# Side-chain swaps in a minibinder against a PglD N-terminal domain

A glutamate on an exposed strand, flanked by a valine and a leucine, marks the site studied here. The target is a PglD N-terminal domain-containing protein from Bacteroidota, possibly just one domain of it, and the binder is an 81-residue miniprotein. All structures and outcomes below are computed predictions, and none has been tested by experiment.

Target sequence: MEGKKKYLLLGSGGHARVLADLAGKLNATIEHVFADDRAYEVAFEPDLPLIIAIGNNIIRKRIVESIKHEMPVLIHPSAQIAADVELGEGTVILANAVIQAGARIGKHCLINANVVIDHEVQVGDFVNIYPNVYIGGAASISNETTIEPGTIIPRMTTI

Starting binder: MRYDVFASAGRLPLTGTYLLTVFIREADPADPARRDRRSYTFGFATEELRNRARALVDEYPDADDAEVAELLELVRRIRYE

Backbone model:
Amino acid sequence: MEGKKKYLLLGSGGHARVLADLAGKLNATIEHVFADDRAYEVAFEPDLPLIIAIGNNIIRKRIVESIKHEMPVLIHPSAQIAADVELGEGTVILANAVIQAGARIGKHCLINANVVIDHEVQVGDFVNIYPNVYIGGAASISNETTIEPGTIIPRMTTI
Amino acid sequence: MRYDVFASAGRLPLTGTYLLTVFIREADPADPARRDRRSYTFGFATEELRNRARALVDEYPDADDAEVAELLELVRRIRYE
């Protein structure tokens, strides 16, 4: 019998509810919740991976700097990800996202629902891409960028 | 700094993409609870390519920063085959 994946979770807001739901869809359990960074304990279950459920990317970056647990990539089962994609630790990819060939996404990004990242796009670290965004081929998205819902980024654009 | 390096294999349910996650952990940390660690996840078109990447990682079970960088570049190149 396959053992269920066990995670710790940091966060208590709406994003925490979204990521807890995702963990359930991945047939995983949340063993403990740290309500915020002040509750975080580096020595608590140090071998379990920790989900960083902090929606604001600037705040998430600050908090991640003190985290010593492994921080997993989480991918919604409905996401479509091409074979030659690279994903950095802590990056979360939500429902119906499409990541095309050659894309490279940094660490601790949020790729929200129904986002399309076209071929050979480079996304930096701590980027929030809100729902229904399209990013054209070979575009580059700088670290710590937030892209509002429904935005269309043309091919080969640097932002 | 010296790192323990290892990998874990997976596969995405919808697309069937083969995954490899490379873990890089501080070797012999003064405080194990404060061990530096990071990871990278790579997608591969075939199980053969993923397994070649895993074999390559197995050749770097103990590495410094330069060797980690070399390993990651080598893993990235496997995806072109």

The glutamate is target E86. In the starting model, the binder's third strand pairs backbone to backbone with target V85, L87 and E89, while binder R76 forms a salt bridge with E86. Binder residues 12 to 17 lie along the target's I75 to I81 stretch, and residues 33 to 37 reach toward target V42, A43 and K68 to E70. Each design is compared with the parent sequence, the best found up to that point. Swaps always name binder residues.

(1) F44->T replaces a third-strand phenylalanine that only grazes target A83. For this swap, predicted binding is far lower, and the parent sequence stays. The model finds no reliable placement for the binder. So faint a contact cannot explain the loss, which may mean that the ring supports the binder's own fold.

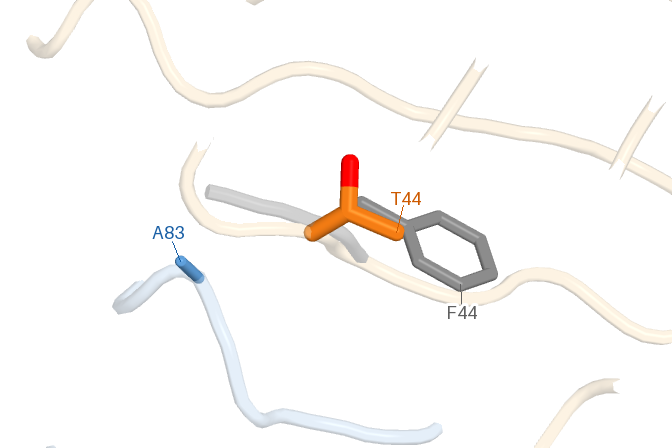
F44->T beside target A83, with the old side chain in gray, the new one in orange and the target in blue. Only one of the repeated predictions is pictured each time, with dashes for its possible hydrogen bonds; the text counts only contacts that most of the models share.

(2) F44->R puts a long, charged side chain at the same position near target A83. Its predicted effect is to weaken binding greatly, and it is dropped. Again no dependable complex emerges. Neither a small polar residue nor a large charged one stands in for the ring, consistent with a role in hydrophobic packing.

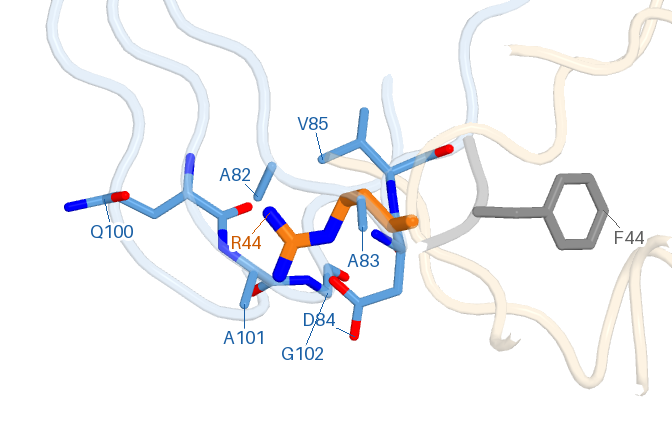
F44->R laid onto the parent's pose, near target A82 to V85 and Q100 to G102.

(3) S39->A, Y40->H and F42->L change the third strand together. S39 hydrogen-bonds through its backbone to target E89, Y40 brushes target E86 and L87, and F42 rests against E86. The short version is likely much worse binding, so none is kept. The binder has no well-defined position. The paired strand may be disturbed, but no single swap can be blamed.

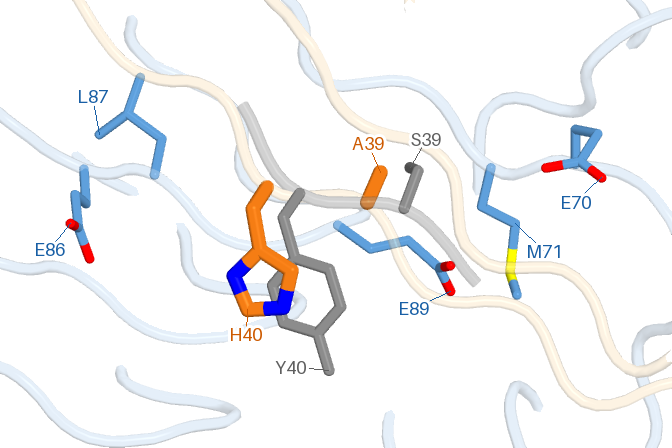
S39->A and Y40->H with target E70, M71, E86, L87 and E89.

(4) P13->W replaces a loop proline that lies against target P77. The swap is expected to weaken binding and is set aside. The tryptophan makes no lasting contact with the target. Proline probably offers both a compact surface and a constrained backbone that the larger ring cannot supply.

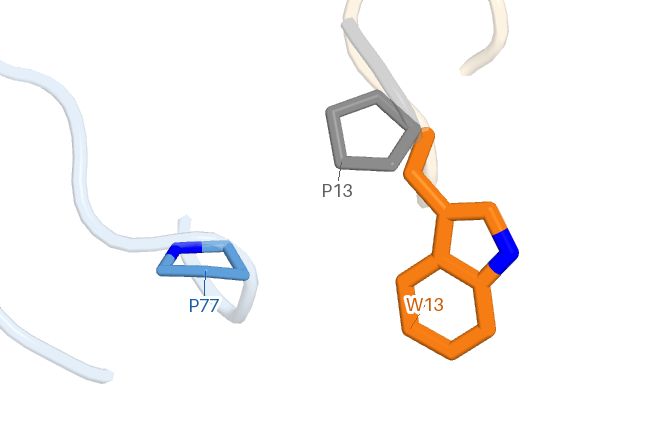
P13->W near target P77.

(5) F23->R, R35->W and S39->R alter a ring lying on target E70, an arginine skimming target K68, and the serine paired with target E89. If these swaps were made, binding would probably be badly compromised, and the parent sequence stands. No trustworthy arrangement is found, so the individual effects are unknown. Placing arginines near glutamates is evidently not enough in this combination.

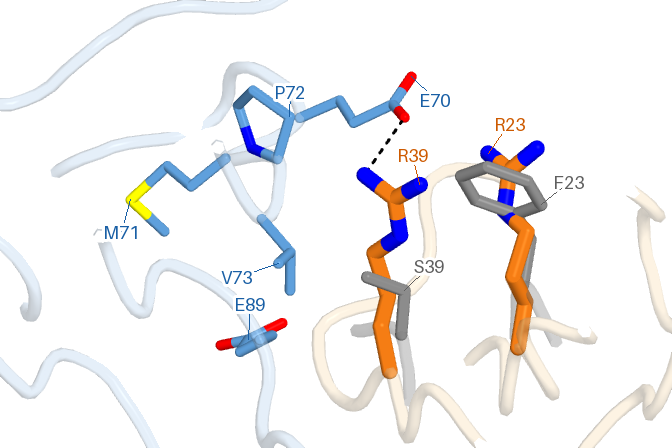
S39->R and F23->R with target E70 to V73 and E89.

(6) T15->S removes a methyl group from a loop residue that touches target Q80 and hydrogen-bonds to the backbone of target I81. In the model, this makes the binder stickier toward the target, and the design becomes the parent sequence. Serine keeps the same contacts, so they do not explain the gain. An unbranched side chain may let the loop settle more easily.

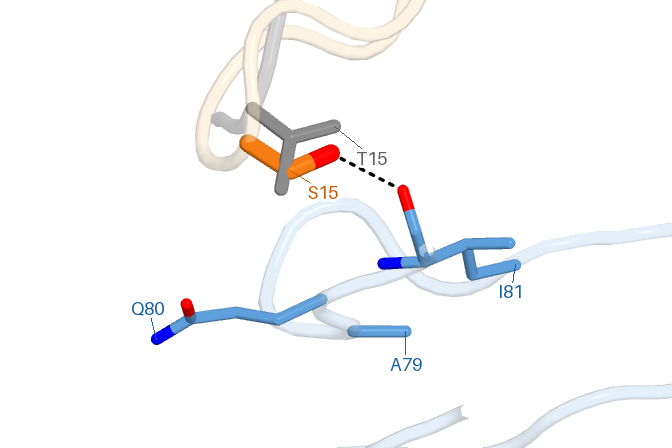
T15->S beside target A79, Q80 and I81.

(7) G43->A adds a methyl group where the binder's backbone pairs with target V85. For this swap, predicted binding is higher, and it joins S15 in the parent sequence. The alanine keeps the pairing, extends it to target D84 and nestles against V85. A small hydrophobic contact and a less flexible strand are both plausible reasons.

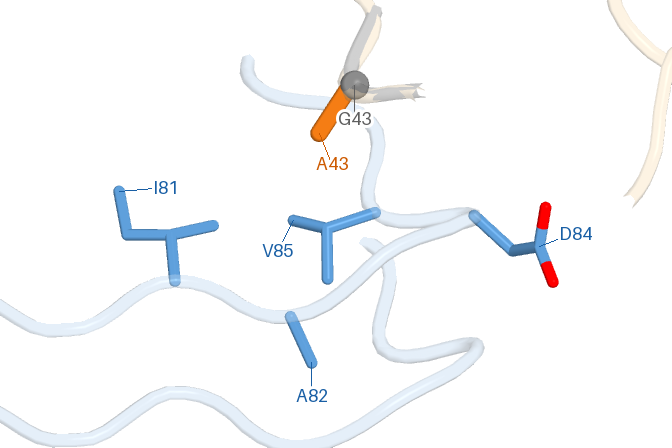
G43->A with target I81, A82, D84 and V85.

(8) L12->V, R37->F and F44->L come together. L12 lies on target I75 and I81, R37 hydrogen-bonds to the target's K68 backbone and touches H69 and E70, and F44 grazes target A83. Their computed effect is to weaken binding sharply, and all are discarded. V12 and L44 keep their predecessors' contacts, and binder L14 gains a backbone bond to target P77, but F37 retains only E70. The lost arginine contacts and the missing ring at 44 are both suspects.

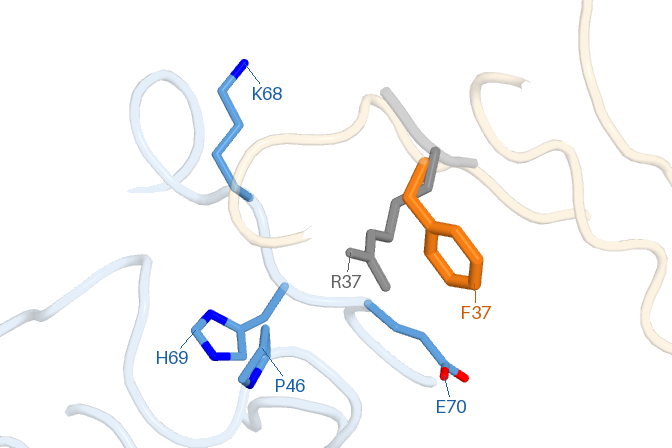
R37->F with target P46, K68, H69 and E70.

(9) I78->K places a positive charge at a loop position that only just reaches target D84. The likely result is worse binding, and the isoleucine stays. The lysine finds no steady partner, although binder Y80 now touches D84. A nearby acid does not guarantee a salt bridge, and the isoleucine may help hold this end of the binder in place.

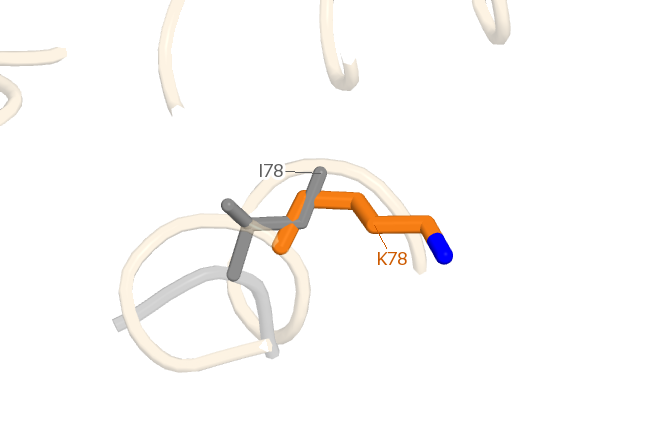
I78->K, with no target residue close enough to be drawn.

(10) Y40->A and I78->A trim side chains that skim the target's D84 to L87 strand. With them, R76->E reverses a charge that pairs with target E86 and sits near target R104. The set is expected to weaken binding severely and is not adopted. The complex cannot be modelled with confidence. Repulsion from E86 is a reasonable guess, but the loss of two bulky side chains could matter as much.

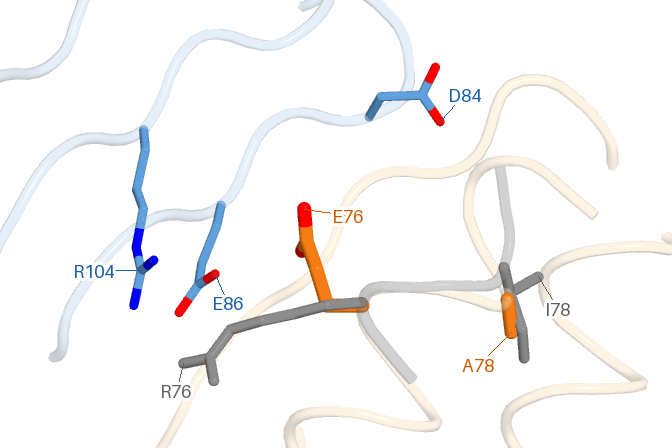
R76->E and I78->A laid onto the parent's pose, with target D84, E86 and R104.

(11) L14->A shortens a loop residue that rests on target S78 and Q80. With this swap, binding would probably be about the same, so the parent sequence is retained. The alanine keeps S78, gives up Q80 and gains a backbone hydrogen bond to target P77. These changes may roughly cancel.

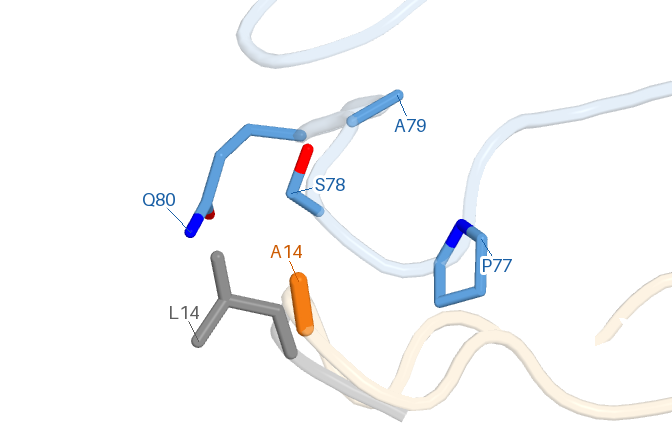
L14->A along target P77 to Q80.

(12) F42->R exchanges the ring lying on target E86 for a positive side chain. The modelled binder is about as sticky as before, and the swap is not carried forward. The arginine turns to target D84 and forms a salt bridge, while binder Y40 takes up contact with E86. One useful interaction seems to be traded for another.

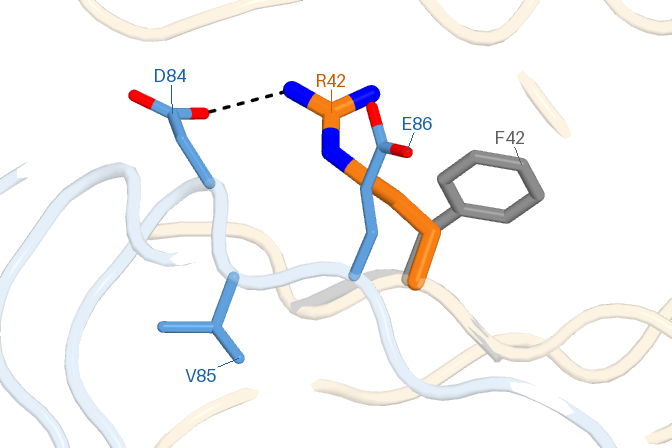
F42->R with target D84, V85 and E86.

(13) L12->Y enlarges the first-strand residue that sits on target I75 and I81. For this swap, predicted binding is lower, and leucine remains. The tyrosine also reaches target P77 and A79 and hydrogen-bonds to the target backbone at H76, P77 and A79. Binder S15 and T17 gain packing too, but binder P13 loses P77 and binder A43 loses its packing on target V85. The larger ring may win its contacts by shifting its neighbours off theirs.

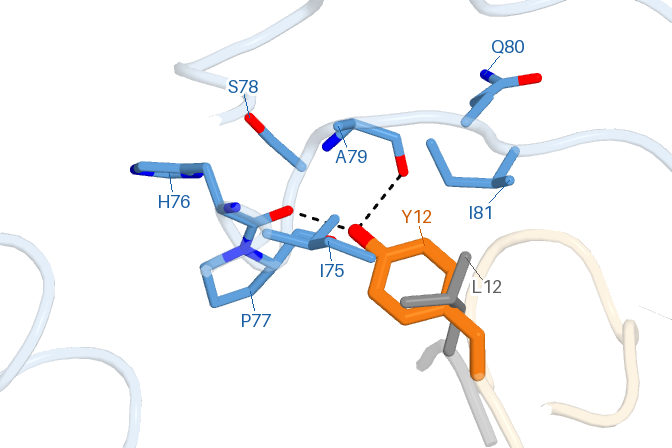
L12->Y along target I75 to I81.

(14) S15->T and A43->G restore two starting residues, while R34->S shortens a loop arginine. In the parent sequence, S15 touches target Q80, A43 pairs with target D84 and V85, and R34 lies on target V42. The predicted effect is to weaken binding greatly, and the design is dropped. T15 and binder R79 bond to the target backbone at I81 and V85 respectively, but S34 merely grazes target K68. G43 keeps its pairing yet no longer packs against V85. Undoing earlier gains probably contributes, leaving the share of R34->S unknown.

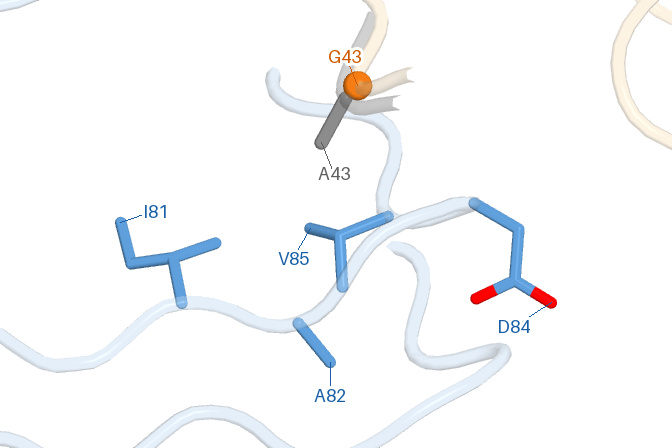
A43->G with target I81, A82, D84 and V85.

(15) F42->Y adds a hydroxyl to the ring against target E86. In short, binding is likely worse, and phenylalanine is kept. The tyrosine still lies on E86, and binder R76 now packs there too, so the contacts do not account for the decline. Since arginine is tolerated here, polarity alone is an unlikely cause.

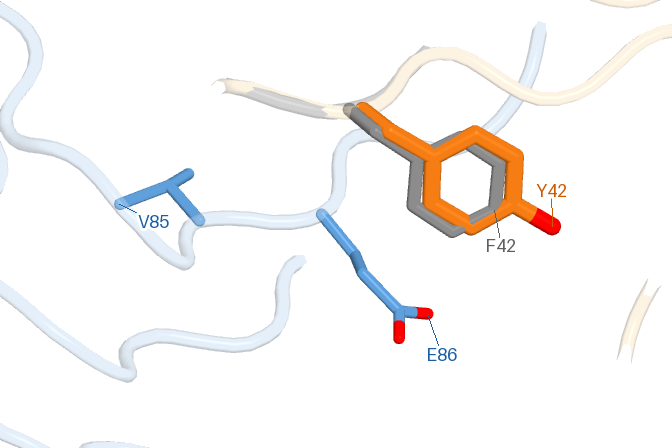
F42->Y beside target V85 and E86.

(16) L14->A, F23->R and Y40->L change residues that touch target S78 and Q80, lie on target E70, and brush target E86 and L87, respectively. Together they are expected to improve binding, and all three enter the parent sequence. A14 bonds to the target's P77 backbone, R23 adds a salt bridge with E70, and L40 settles against E86, while binder R79 stops packing on target D84. L14->A alone changes little, which points toward the other swaps or the combination. F23->R also appears in design 5, so its value cannot be judged apart from its companions.

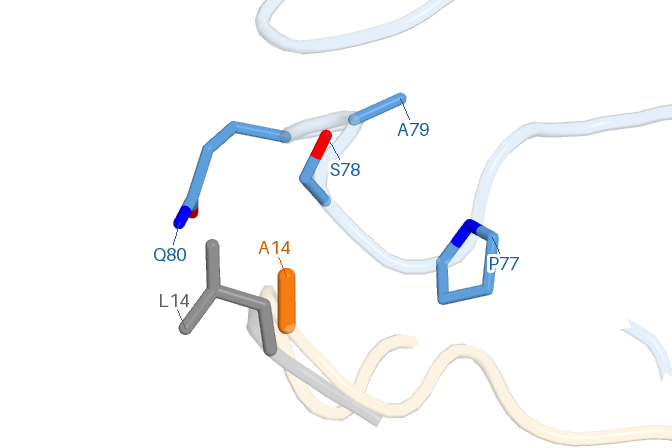
L14->A with target P77, S78, A79 and Q80.

(17) R34->P replaces the loop arginine that lies across target V42 and K68. If this swap were made, binding would probably be heavily compromised, and it is rejected. Proline leaves V42 and scarcely reaches K68. As with serine in design 14, a short side chain seems unable to span the gap, and proline may also distort the loop.

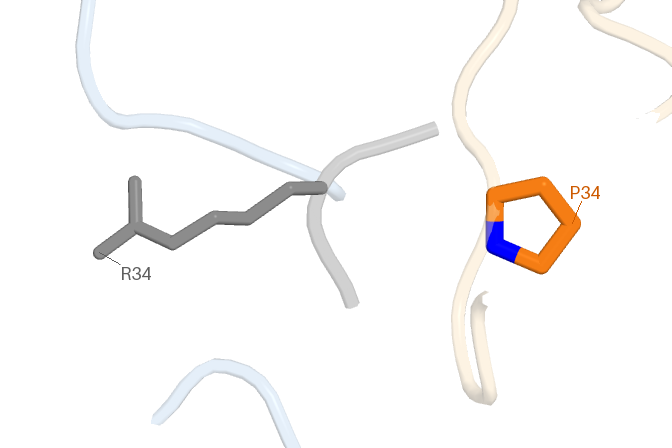
R34->P with the old binder laid onto the new pose and no target residue close enough to be drawn.

(18) A33->G removes the methyl group that touches target A43. In the model, the binder becomes less sticky, so alanine stays. Glycine makes only glancing contact with target V42 and K68. The loss of a small hydrophobic contact, or a looser loop, could explain the result.

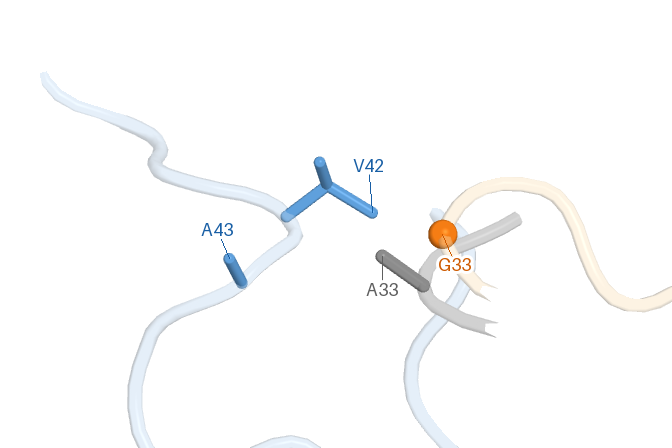
A33->G near target V42 and A43.

(19) N51->D adds a negative charge in the first helix, at a position with no regular target contact. For this swap, predicted binding is about steady, and the parent sequence is unchanged. The aspartate also stays clear of the target, which probably explains the indifference. Binder R37 gains a hydrogen bond to the target's P46 backbone without evident benefit.

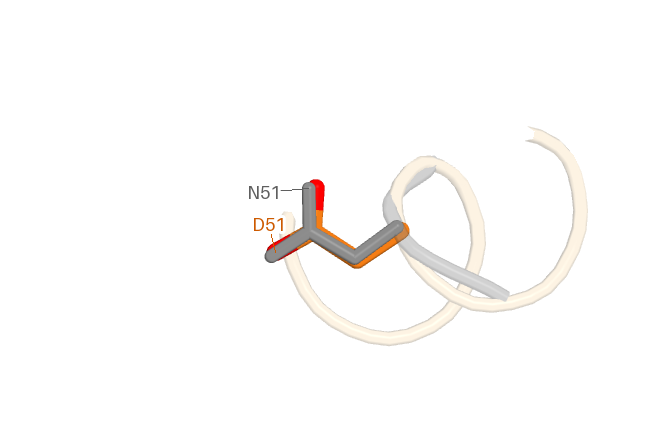
N51->D, with no target residue close enough to be drawn.

The best overall is design 16, which differs from the start by L14->A, T15->S, F23->R, Y40->L and G43->A. Its interface is modelled with confidence, and its predicted binding is far better than that of the starting binder.

Final binder: MRYDVFASAGRLPASGTYLLTVRIREADPADPARRDRRSLTFAFATEELRNRARALVDEYPDADDAEVAELLELVRRIRYE

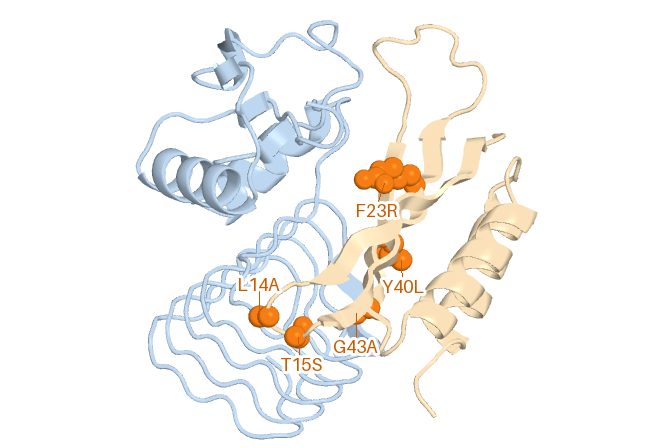
The final complex, with the target in pale blue, the binder in pale orange and the side chains that differ from the start as orange spheres.

The predictions favor a binder that pairs a strand with target D84 to E89, here through the backbones of binder S39, T41 and A43. Alanine at 43 suits target V85 better than glycine does. Binder L40, F42 and R76 surround target E86, with arginine an even trade at 42. Along target I75 to I81, the preference is for modest side chains on the binder: leucine at 12, proline at 13, alanine or leucine at 14, and serine at 15, with S15 and T17 bonding to the I81 backbone.

On the other flank, binder A33 and the long side chain of R34 cover target A43, V42 and K68. The best design also sets binder D36 against K68 and binder R23 and R37 against target E70, though these residues, like L40 and R76, are never varied alone.

The predictions argue against large aromatics at binder positions 12 and 13, glycine at 33, proline at 34 and tyrosine at 42. They also discourage replacing F44 or I78, whose slight contact with the target understates their apparent importance.